# Editing a nanobody against a Streptomyces DUF4333 protein

The nanobody covered a surface of a Streptomyces DUF4333 domain-containing protein where the end of a helix met several strands and loops. Hydrophobic side chains lay in the middle, with polar and acidic residues around them.

Target sequence: MTTRNGHTVSKDKLADTVAERLAATTGQAKPDITCPEALEGKADATTRCTLTAADGSTLGVTVTVSAVDGDNVDFDIKADDTPTPAS

Starting nanobody sequence: EVQLVESGGGLVQPGGSLRLSCAASDYTGIPLVMGWYRQAPGKGREFVAAINIDGRTKYADSVKGRFTISRDNSKNTVYLQMNSLRAEDTAVYYCAAFGLLFGAALYWGQGTQVTVSS

Folding the sequences together gives this model.
Amino acid sequence: MTTRNGHTVSKDKLADTVAERLAATTGQAKPDITCPEALEGKADATTRCTLTAADGSTLGVTVTVSAVDGDNVDFDIKADDTPTPAS
Amino acid sequence: EVQLVESGGGLVQPGGSLRLSCAASDYTGIPLVMGWYRQAPGKGREFVAAINIDGRTKYADSVKGRFTISRDNSKNTVYLQMNSLRAEDTAVYYCAAFGLLFGAALYWGQGTQVTVSS
């Protein structure tokens, strides 16, 4: 993901990036991802986004900046191992 | 319709081993997380182990060092190798899968009985 001056990825761009990566990894459509805040484009910056399933279950997704090379920001995206069932 | 089908349960002596399998049928794509839960009589369902699509694992403290989870993404199948079994491992073991198919959902198997007894 590319950033420019300010070194911050908006929460909406971050959510879309996470959704695209999970879709590619699973071979399926983009899931509903919500991220609570913008993420600084600085190595080791991290935030917790949420995948919300159609059945109401959720899965946490931890996003960490793994590398910064000029305007390019790489992310490590790790889904939690334990989903939260719908009510 | 997605179905999770467990196999490999049975009766085993303390100290013995069992290998559970669970296949996700009619699932296109790869589940993001697969795992195992268990429920002993009169108790709630408890987490045993999970494995993420990238191979990362998590274990309940009670099974660490004795149980090993693995998955074969080409078959959408998760395995649980259970070694050094103890009486307290006696339970119905349930397979679970969380995947993005059909807007994402959490799926459960029907369970397989594991009994550890002399």

All structures and binding effects described here were computed, not measured. Numbering runs sequentially along each chain, without an antibody numbering scheme, and residues belong to the binder unless assigned to the target. Each design was made from the running best, initially the starting nanobody, and compared with it.

## Design 1: L32S, V33T and L106I

In CDR1, Leu32 rested against target Leu22, Thr26, Leu59 and Ala79, and Val33 against target Asp81. Leu106 in CDR3 touched target Pro83 and Pro85, and its backbone hydrogen-bonded to target Asp55.

The predicted effect of these edits on binding was strongly detrimental. No reliable complex emerged. Serine may have left a hydrophobic pocket unfilled, although the three edits could not be separated.

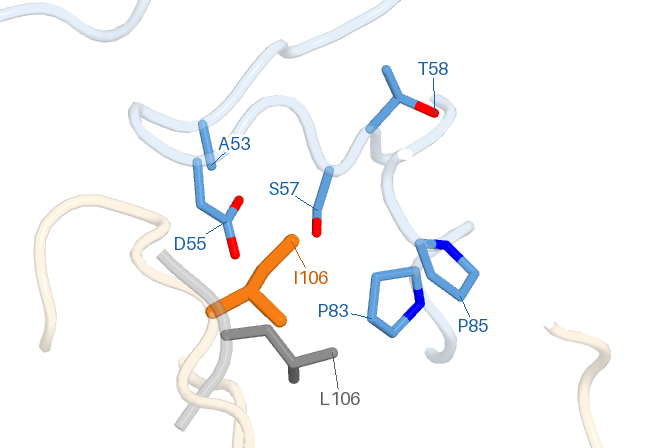
L106I near target Asp55, Pro83 and Pro85, with the old side chain gray, the new one orange and target residues blue. Throughout, dashed lines are the polar contacts of just the one model drawn; only those that persist from model to model count as bonds in the text.

## Design 2: L32F

This edit placed an aromatic ring where Leu32 had fitted between the target's helix and strands.

In the model, L32F appeared to leave the binder far worse at binding the target. Its position on the target became uncertain, which suggested that the pocket required a particular size and shape as well as hydrophobicity.

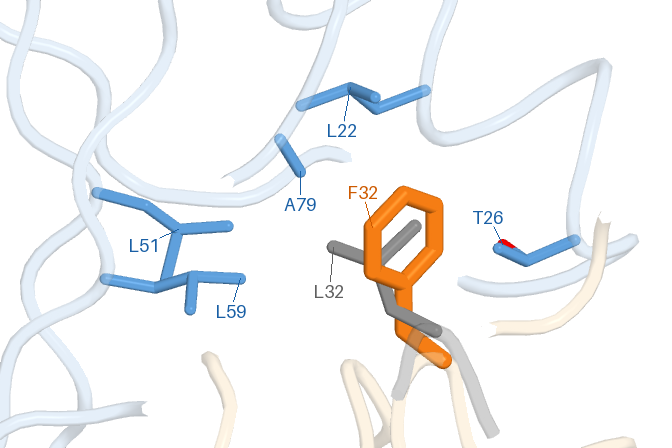
L32F among target Leu22, Thr26, Leu59 and Ala79.

## Design 3: I53P and A104M

Ile53 in CDR2 lay against target Thr25 and Thr26. Ala104 in CDR3 touched target Ala53 and shared a backbone hydrogen bond with target Ala54.

For this variant, the interface was predicted to bind much more weakly. No dependable pose was found. Proline could have distorted CDR2, or methionine could have crowded the contact made by CDR3.

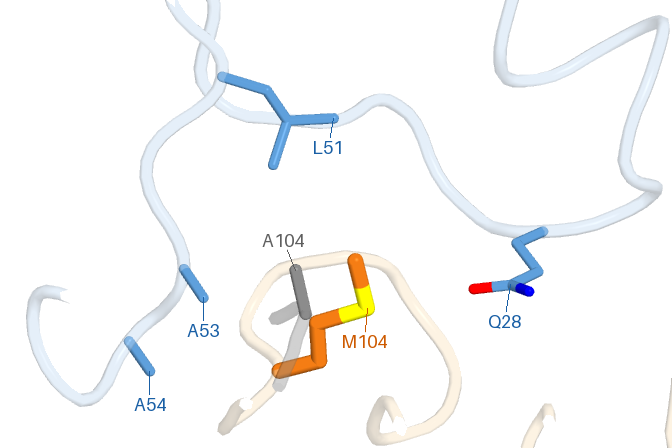
A104M beside target Leu51, Ala53 and Ala54.

## Design 4: V33H, N52K and K58Y

Val33 and the CDR2 residues Asn52 and Lys58 all met target Asp81. Asn52 hydrogen-bonded to it and to the backbone of target Ala79 and Asp80.

The computed effect was highly unfavorable. The binder had no well-defined placement. Although lysine complements aspartate in charge, it probably could not reproduce the short amide's hydrogen bonds, and two new rings may have added crowding.

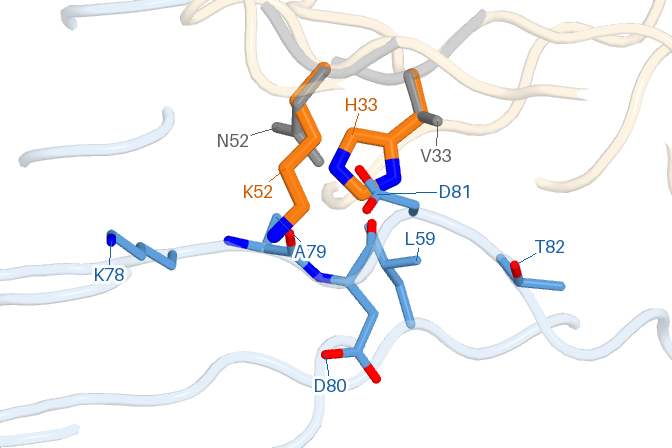
N52K and V33H, laid onto the earlier pose, near target Ala79, Asp80 and Asp81.

## Design 5: T28S and A104M

The backbone of Thr28 in CDR1 hydrogen-bonded to target Gln28, while Ala104 sat against target Ala53 and Ala54.

These edits appeared to leave the modelled binder worse at binding. Ser28 only grazed target Gln28. Met104 reached target Pro31 and Leu51 but lost alanine's contacts, and Arg56 gained a salt bridge to target Asp81. The additions apparently did not repay two lost backbone hydrogen bonds.

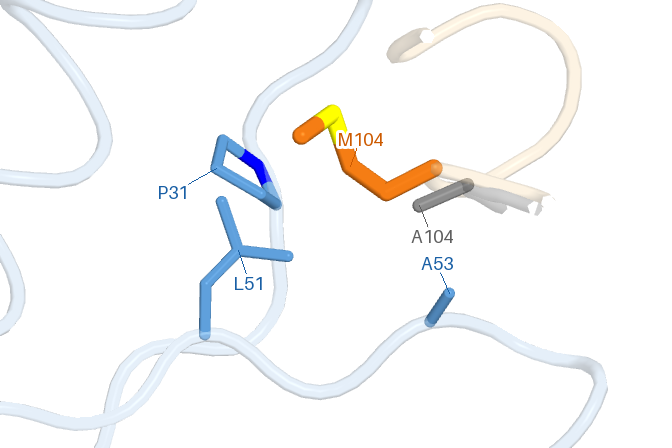
A104M near target Pro31, Leu51 and Ala53.

## Design 6: I30N, V33I and A105S

Ile30 in CDR1 shared a backbone hydrogen bond with target Thr26. Val33 touched target Asp81, and Ala105 in CDR3 touched target Asp55.

This variant's interface was predicted to bind better, and it became the running best. Asn30 kept the backbone bond, Ile33 extended to target Leu59 and Thr82, and Ser105 made only light contact. Arg56 formed a salt bridge with target Asp81, while Ala50 lost contact with that residue. Isoleucine's extra carbon plausibly improved packing, but no edit was tested alone.

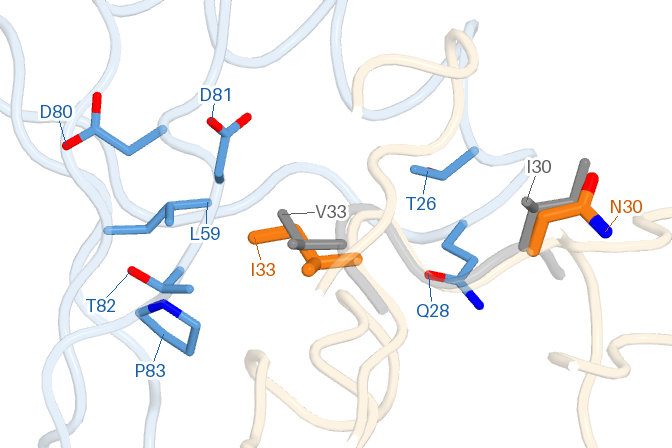
V33I and I30N with target Thr26, Leu59, Asp81 and Thr82.

## Design 7: N30S, L101Y and G103Y

Asn30 bonded to the backbone of target Thr26. In CDR3, Leu101 leaned on target Gln28, and Gly103 shared a backbone hydrogen bond with target Ala54.

The predicted effect on binding was detrimental. Ser30 preserved its bond, but Tyr101 only brushed the target, and Tyr103 touched target Ala54 without hydrogen-bonding. Asn52 also lost its bond to target Asp80. The two rings may have unseated CDR3.

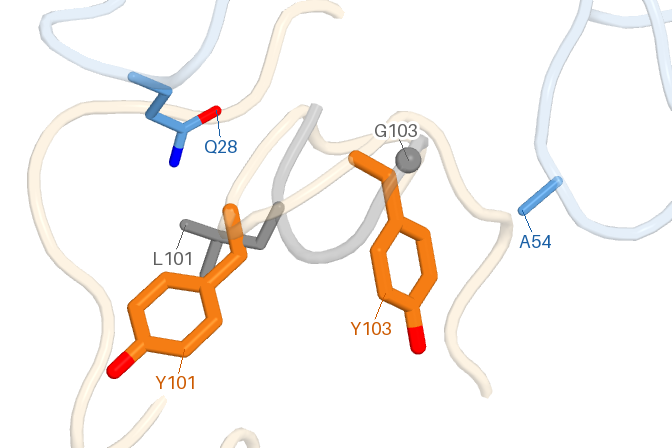
G103Y and L101Y near target Gln28 and Ala54.

## Design 8: G99S

Gly99 in CDR3 made only marginal contact with target Gln28.

In the model, G99S left the binder better at binding, and the edit was carried forward. Ser99 was just as marginal, so the contacts did not explain the gain. Serine is less flexible than glycine and may have steadied the loop.

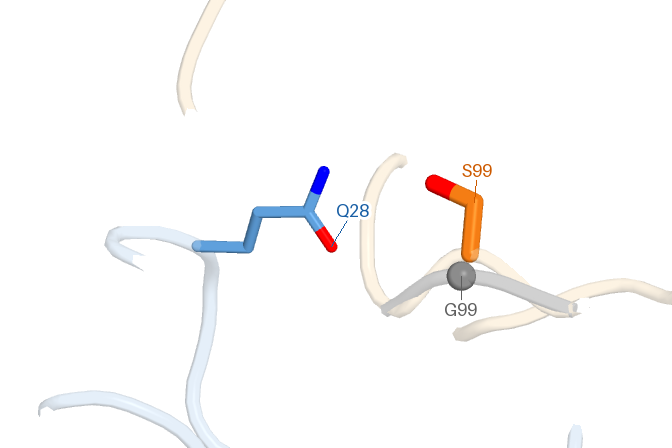
G99S near target Gln28.

## Design 9: L106F

Leu106 lay against target Pro83 and hydrogen-bonded through its backbone to target Asp55.

For the L106F variant, the interface was expected to bind worse. Phe106 still met the proline, but the hydrogen bond disappeared, perhaps because accommodating the ring shifted the backbone.

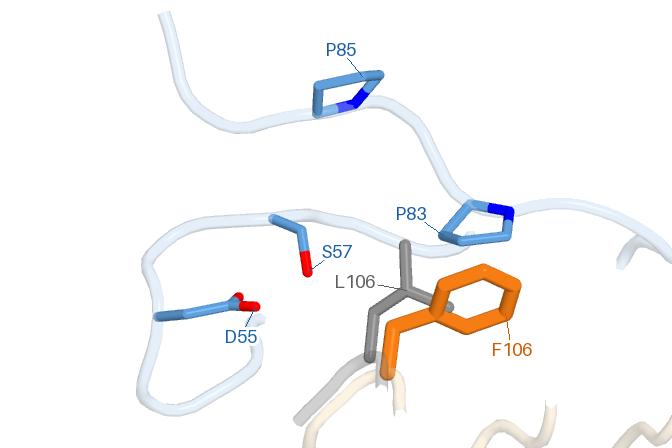
L106F near target Asp55, Pro83 and Pro85.

## Design 10: G29Y

Gly29 in CDR1 lightly touched target Thr26, Gly27 and Gln28.

The computed effect of G29Y was severely detrimental. The complex could not be modelled with confidence. Glycine may have allowed a backbone shape or a close approach that tyrosine could not.

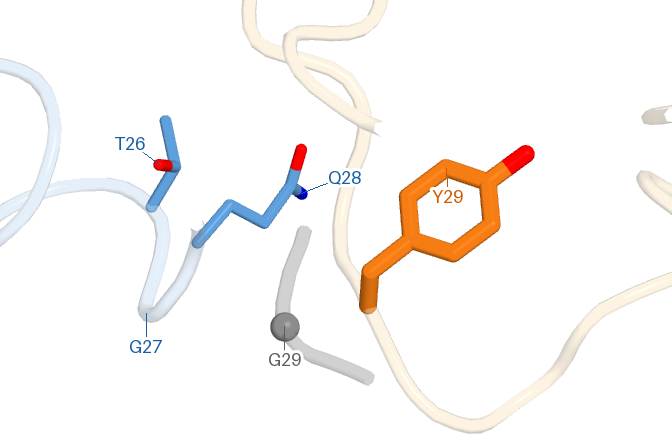
G29Y beside target Thr26, Gly27 and Gln28.

## Design 11: I33K and N52I

Ile33 contacted target Leu59 and Asp81. In the running best, Asn52 only skimmed target Ala79, Asp80 and Asp81.

The pair appeared to leave the modelled binder much worse at binding. No trustworthy pose resulted. Either a charge beside target Leu59 or a nonpolar group beside the aspartates could have been responsible.

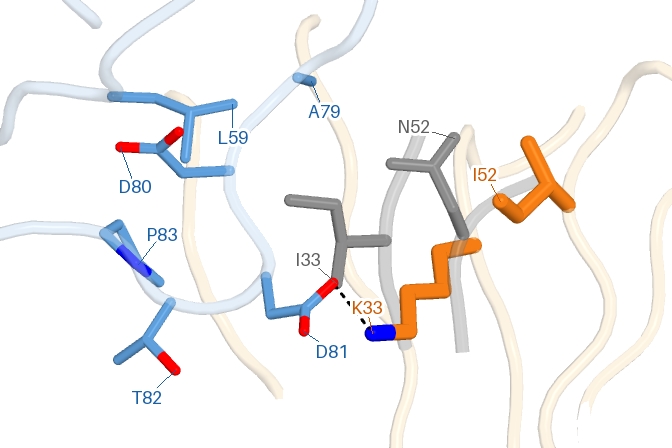
I33K and N52I near target Leu59, Ala79, Asp80 and Asp81.

## Design 12: Y27T and F102Y

Tyr27 in CDR1 no longer made a consistent target contact, and Phe102 in CDR3 only grazed target Ala54.

This variant's interface was predicted to bind better, making it the running best. Thr27 lightly touched target Gln28, and Tyr102 remained at the fringe near target Ala54. These faint contacts did not account for the improvement.

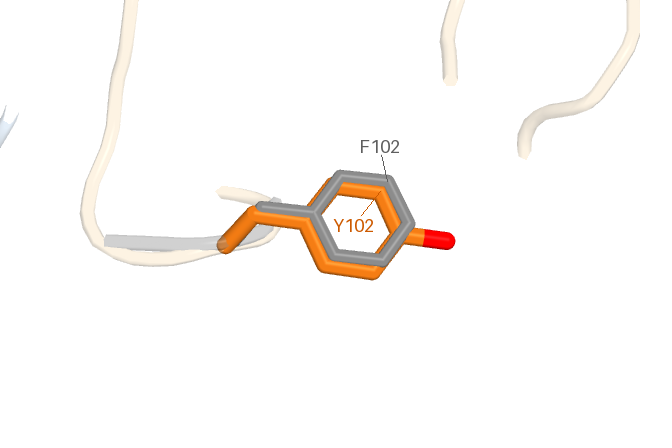
F102Y, with no target residue close enough to be drawn.

## Design 13: G29Y and I53V

Gly29 lay close to target Thr26, Gly27 and Gln28, while Ile53 rested on target Thr25 and Thr26.

The predicted effect was strongly unfavorable. Tyr29 and Val53 made only glancing contacts. Ile33 gained target Thr82, but Thr28, Asn30 and Ser105 lost hydrogen bonds to the target. Given Design 10, tyrosine displacing CDR1 was a likely cause, and the contribution of valine remained unknown.

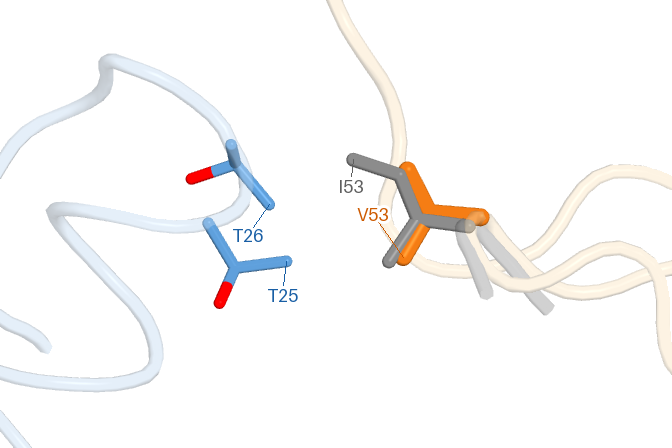
I53V beside target Thr25 and Thr26.

## Design 14: G103E

Gly103 shared a backbone hydrogen bond with target Ala54.

In the model, G103E left the binder far worse at binding. Glu103 touched target Ala54 but, like Tyr103, lost the bond. Leu100 gained a backbone bond to target Ala29 but left target Thr26, and Ser105 no longer packed against target Asp55. Since two unlike side chains broke the same bond, the loop probably relied on glycine's geometry.

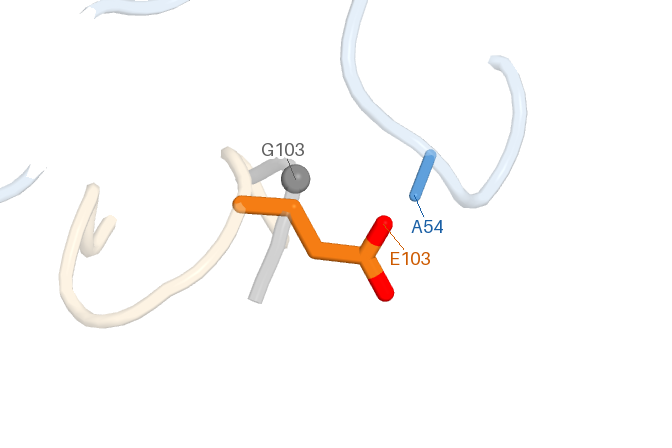
G103E beside target Ala54.

## Design 15: S99D

Ser99 had only slight contact with target Gln28.

For the S99D variant, the interface was predicted to bind far worse. No convincing pose was obtained. The position may have suited a small neutral group but not a charge next to the hydrophobic Phe98 and Leu100.

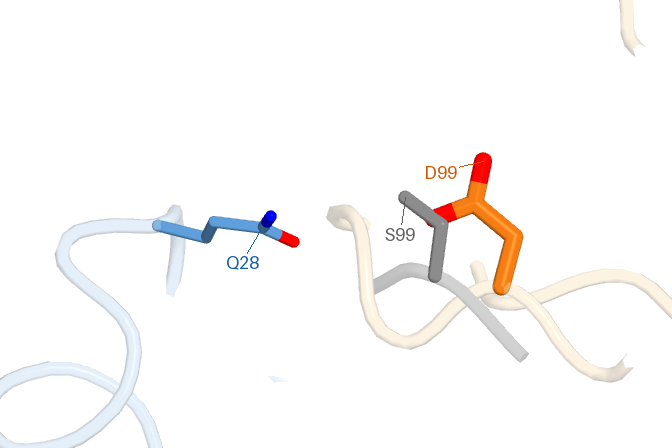
S99D near target Gln28.

## Design 16: I33R

Ile33 spanned target Leu59 and Asp81.

The computed effect of I33R was highly detrimental. Arg33 touched target Asp81 and hydrogen-bonded to its backbone, but formed no salt bridge and lost target Leu59. Thr27 gained a bond to target Gln28, while framework Phe47 left target Thr82 and Ser105 left target Asp55. Despite the nearby acid, this position seemed to favor compact hydrophobic packing.

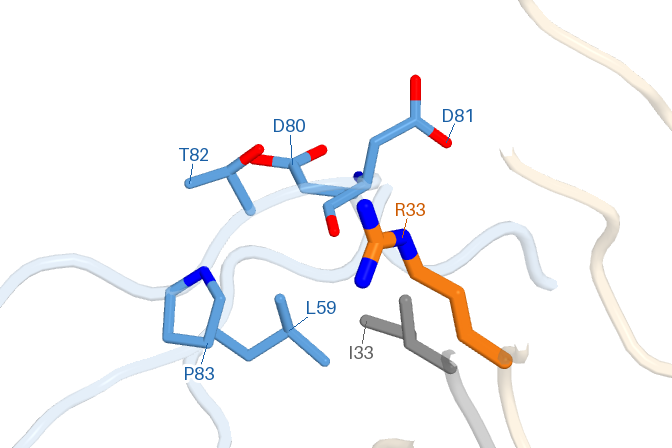
I33R near target Leu59, Asp81 and Thr82.

## Design 17: F98W and A104W

Phe98 in CDR3 sat among target Leu51, Ala53, Leu59 and Pro83. Ala104 also touched target Ala53 and bonded to the backbone of target Ala54.

These edits appeared to leave the modelled binder much worse at binding. Its placement was unresolved. Two tryptophans probably overfilled the space around target Ala53, though neither was tested alone.

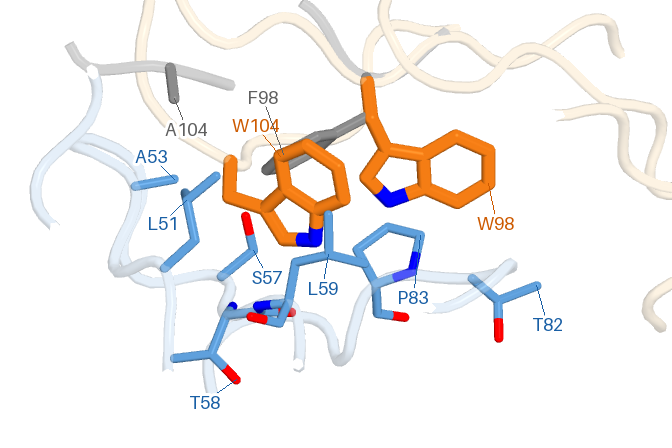
A104W and F98W, laid onto the earlier pose, near target Leu51, Ala53, Leu59 and Pro83.

## The final design

Design 12 was the best overall, carrying Y27T, I30N, V33I, G99S, F102Y and A105S. Its interface was modelled with confidence, and it was predicted to bind far better than the starting nanobody.

Final sequence: EVQLVESGGGLVQPGGSLRLSCAASDTTGNPLIMGWYRQAPGKGREFVAAINIDGRTKYADSVKGRFTISRDNSKNTVYLQMNSLRAEDTAVYYCAAFSLLYGASLYWGQGTQVTVSS

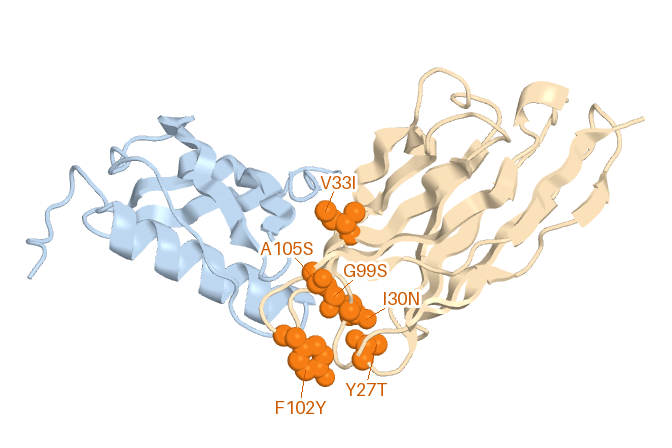
The final complex, with the target pale blue, the binder pale orange and side chains that differ from the start as orange spheres.

## What this target wants from a binder

The predictions favored closely fitting hydrophobic side chains at the center. Leu32 met target Thr26 and Ala79, Ile33 reached target Leu59, and Ile53 covered target Thr25 and Thr26. Phe98 lay on the target's strands, and Leu100, which was never edited, lay on target Leu22, Thr26 and Pro31.

Around this core, the models favored preserving backbone hydrogen bonds: Thr28 and Leu100 to target Gln28, Asn30 to target Thr26, Gly103 and Ala104 to target Ala54, and Leu106 to target Asp55. Polar side chains served the acidic rim, with Asn52 and Arg56 engaging target Asp81, and Ser105 engaging target Asp55.

The preferred designs kept glycine at 29 and 103 and a small neutral serine at 99. The predictions argued against phenylalanine at 32 or 106 and against charge at 33 or 99. Less certainly, because those edits came in combinations, they also disfavored replacing Asn52 or enlarging Phe98 or Ala104.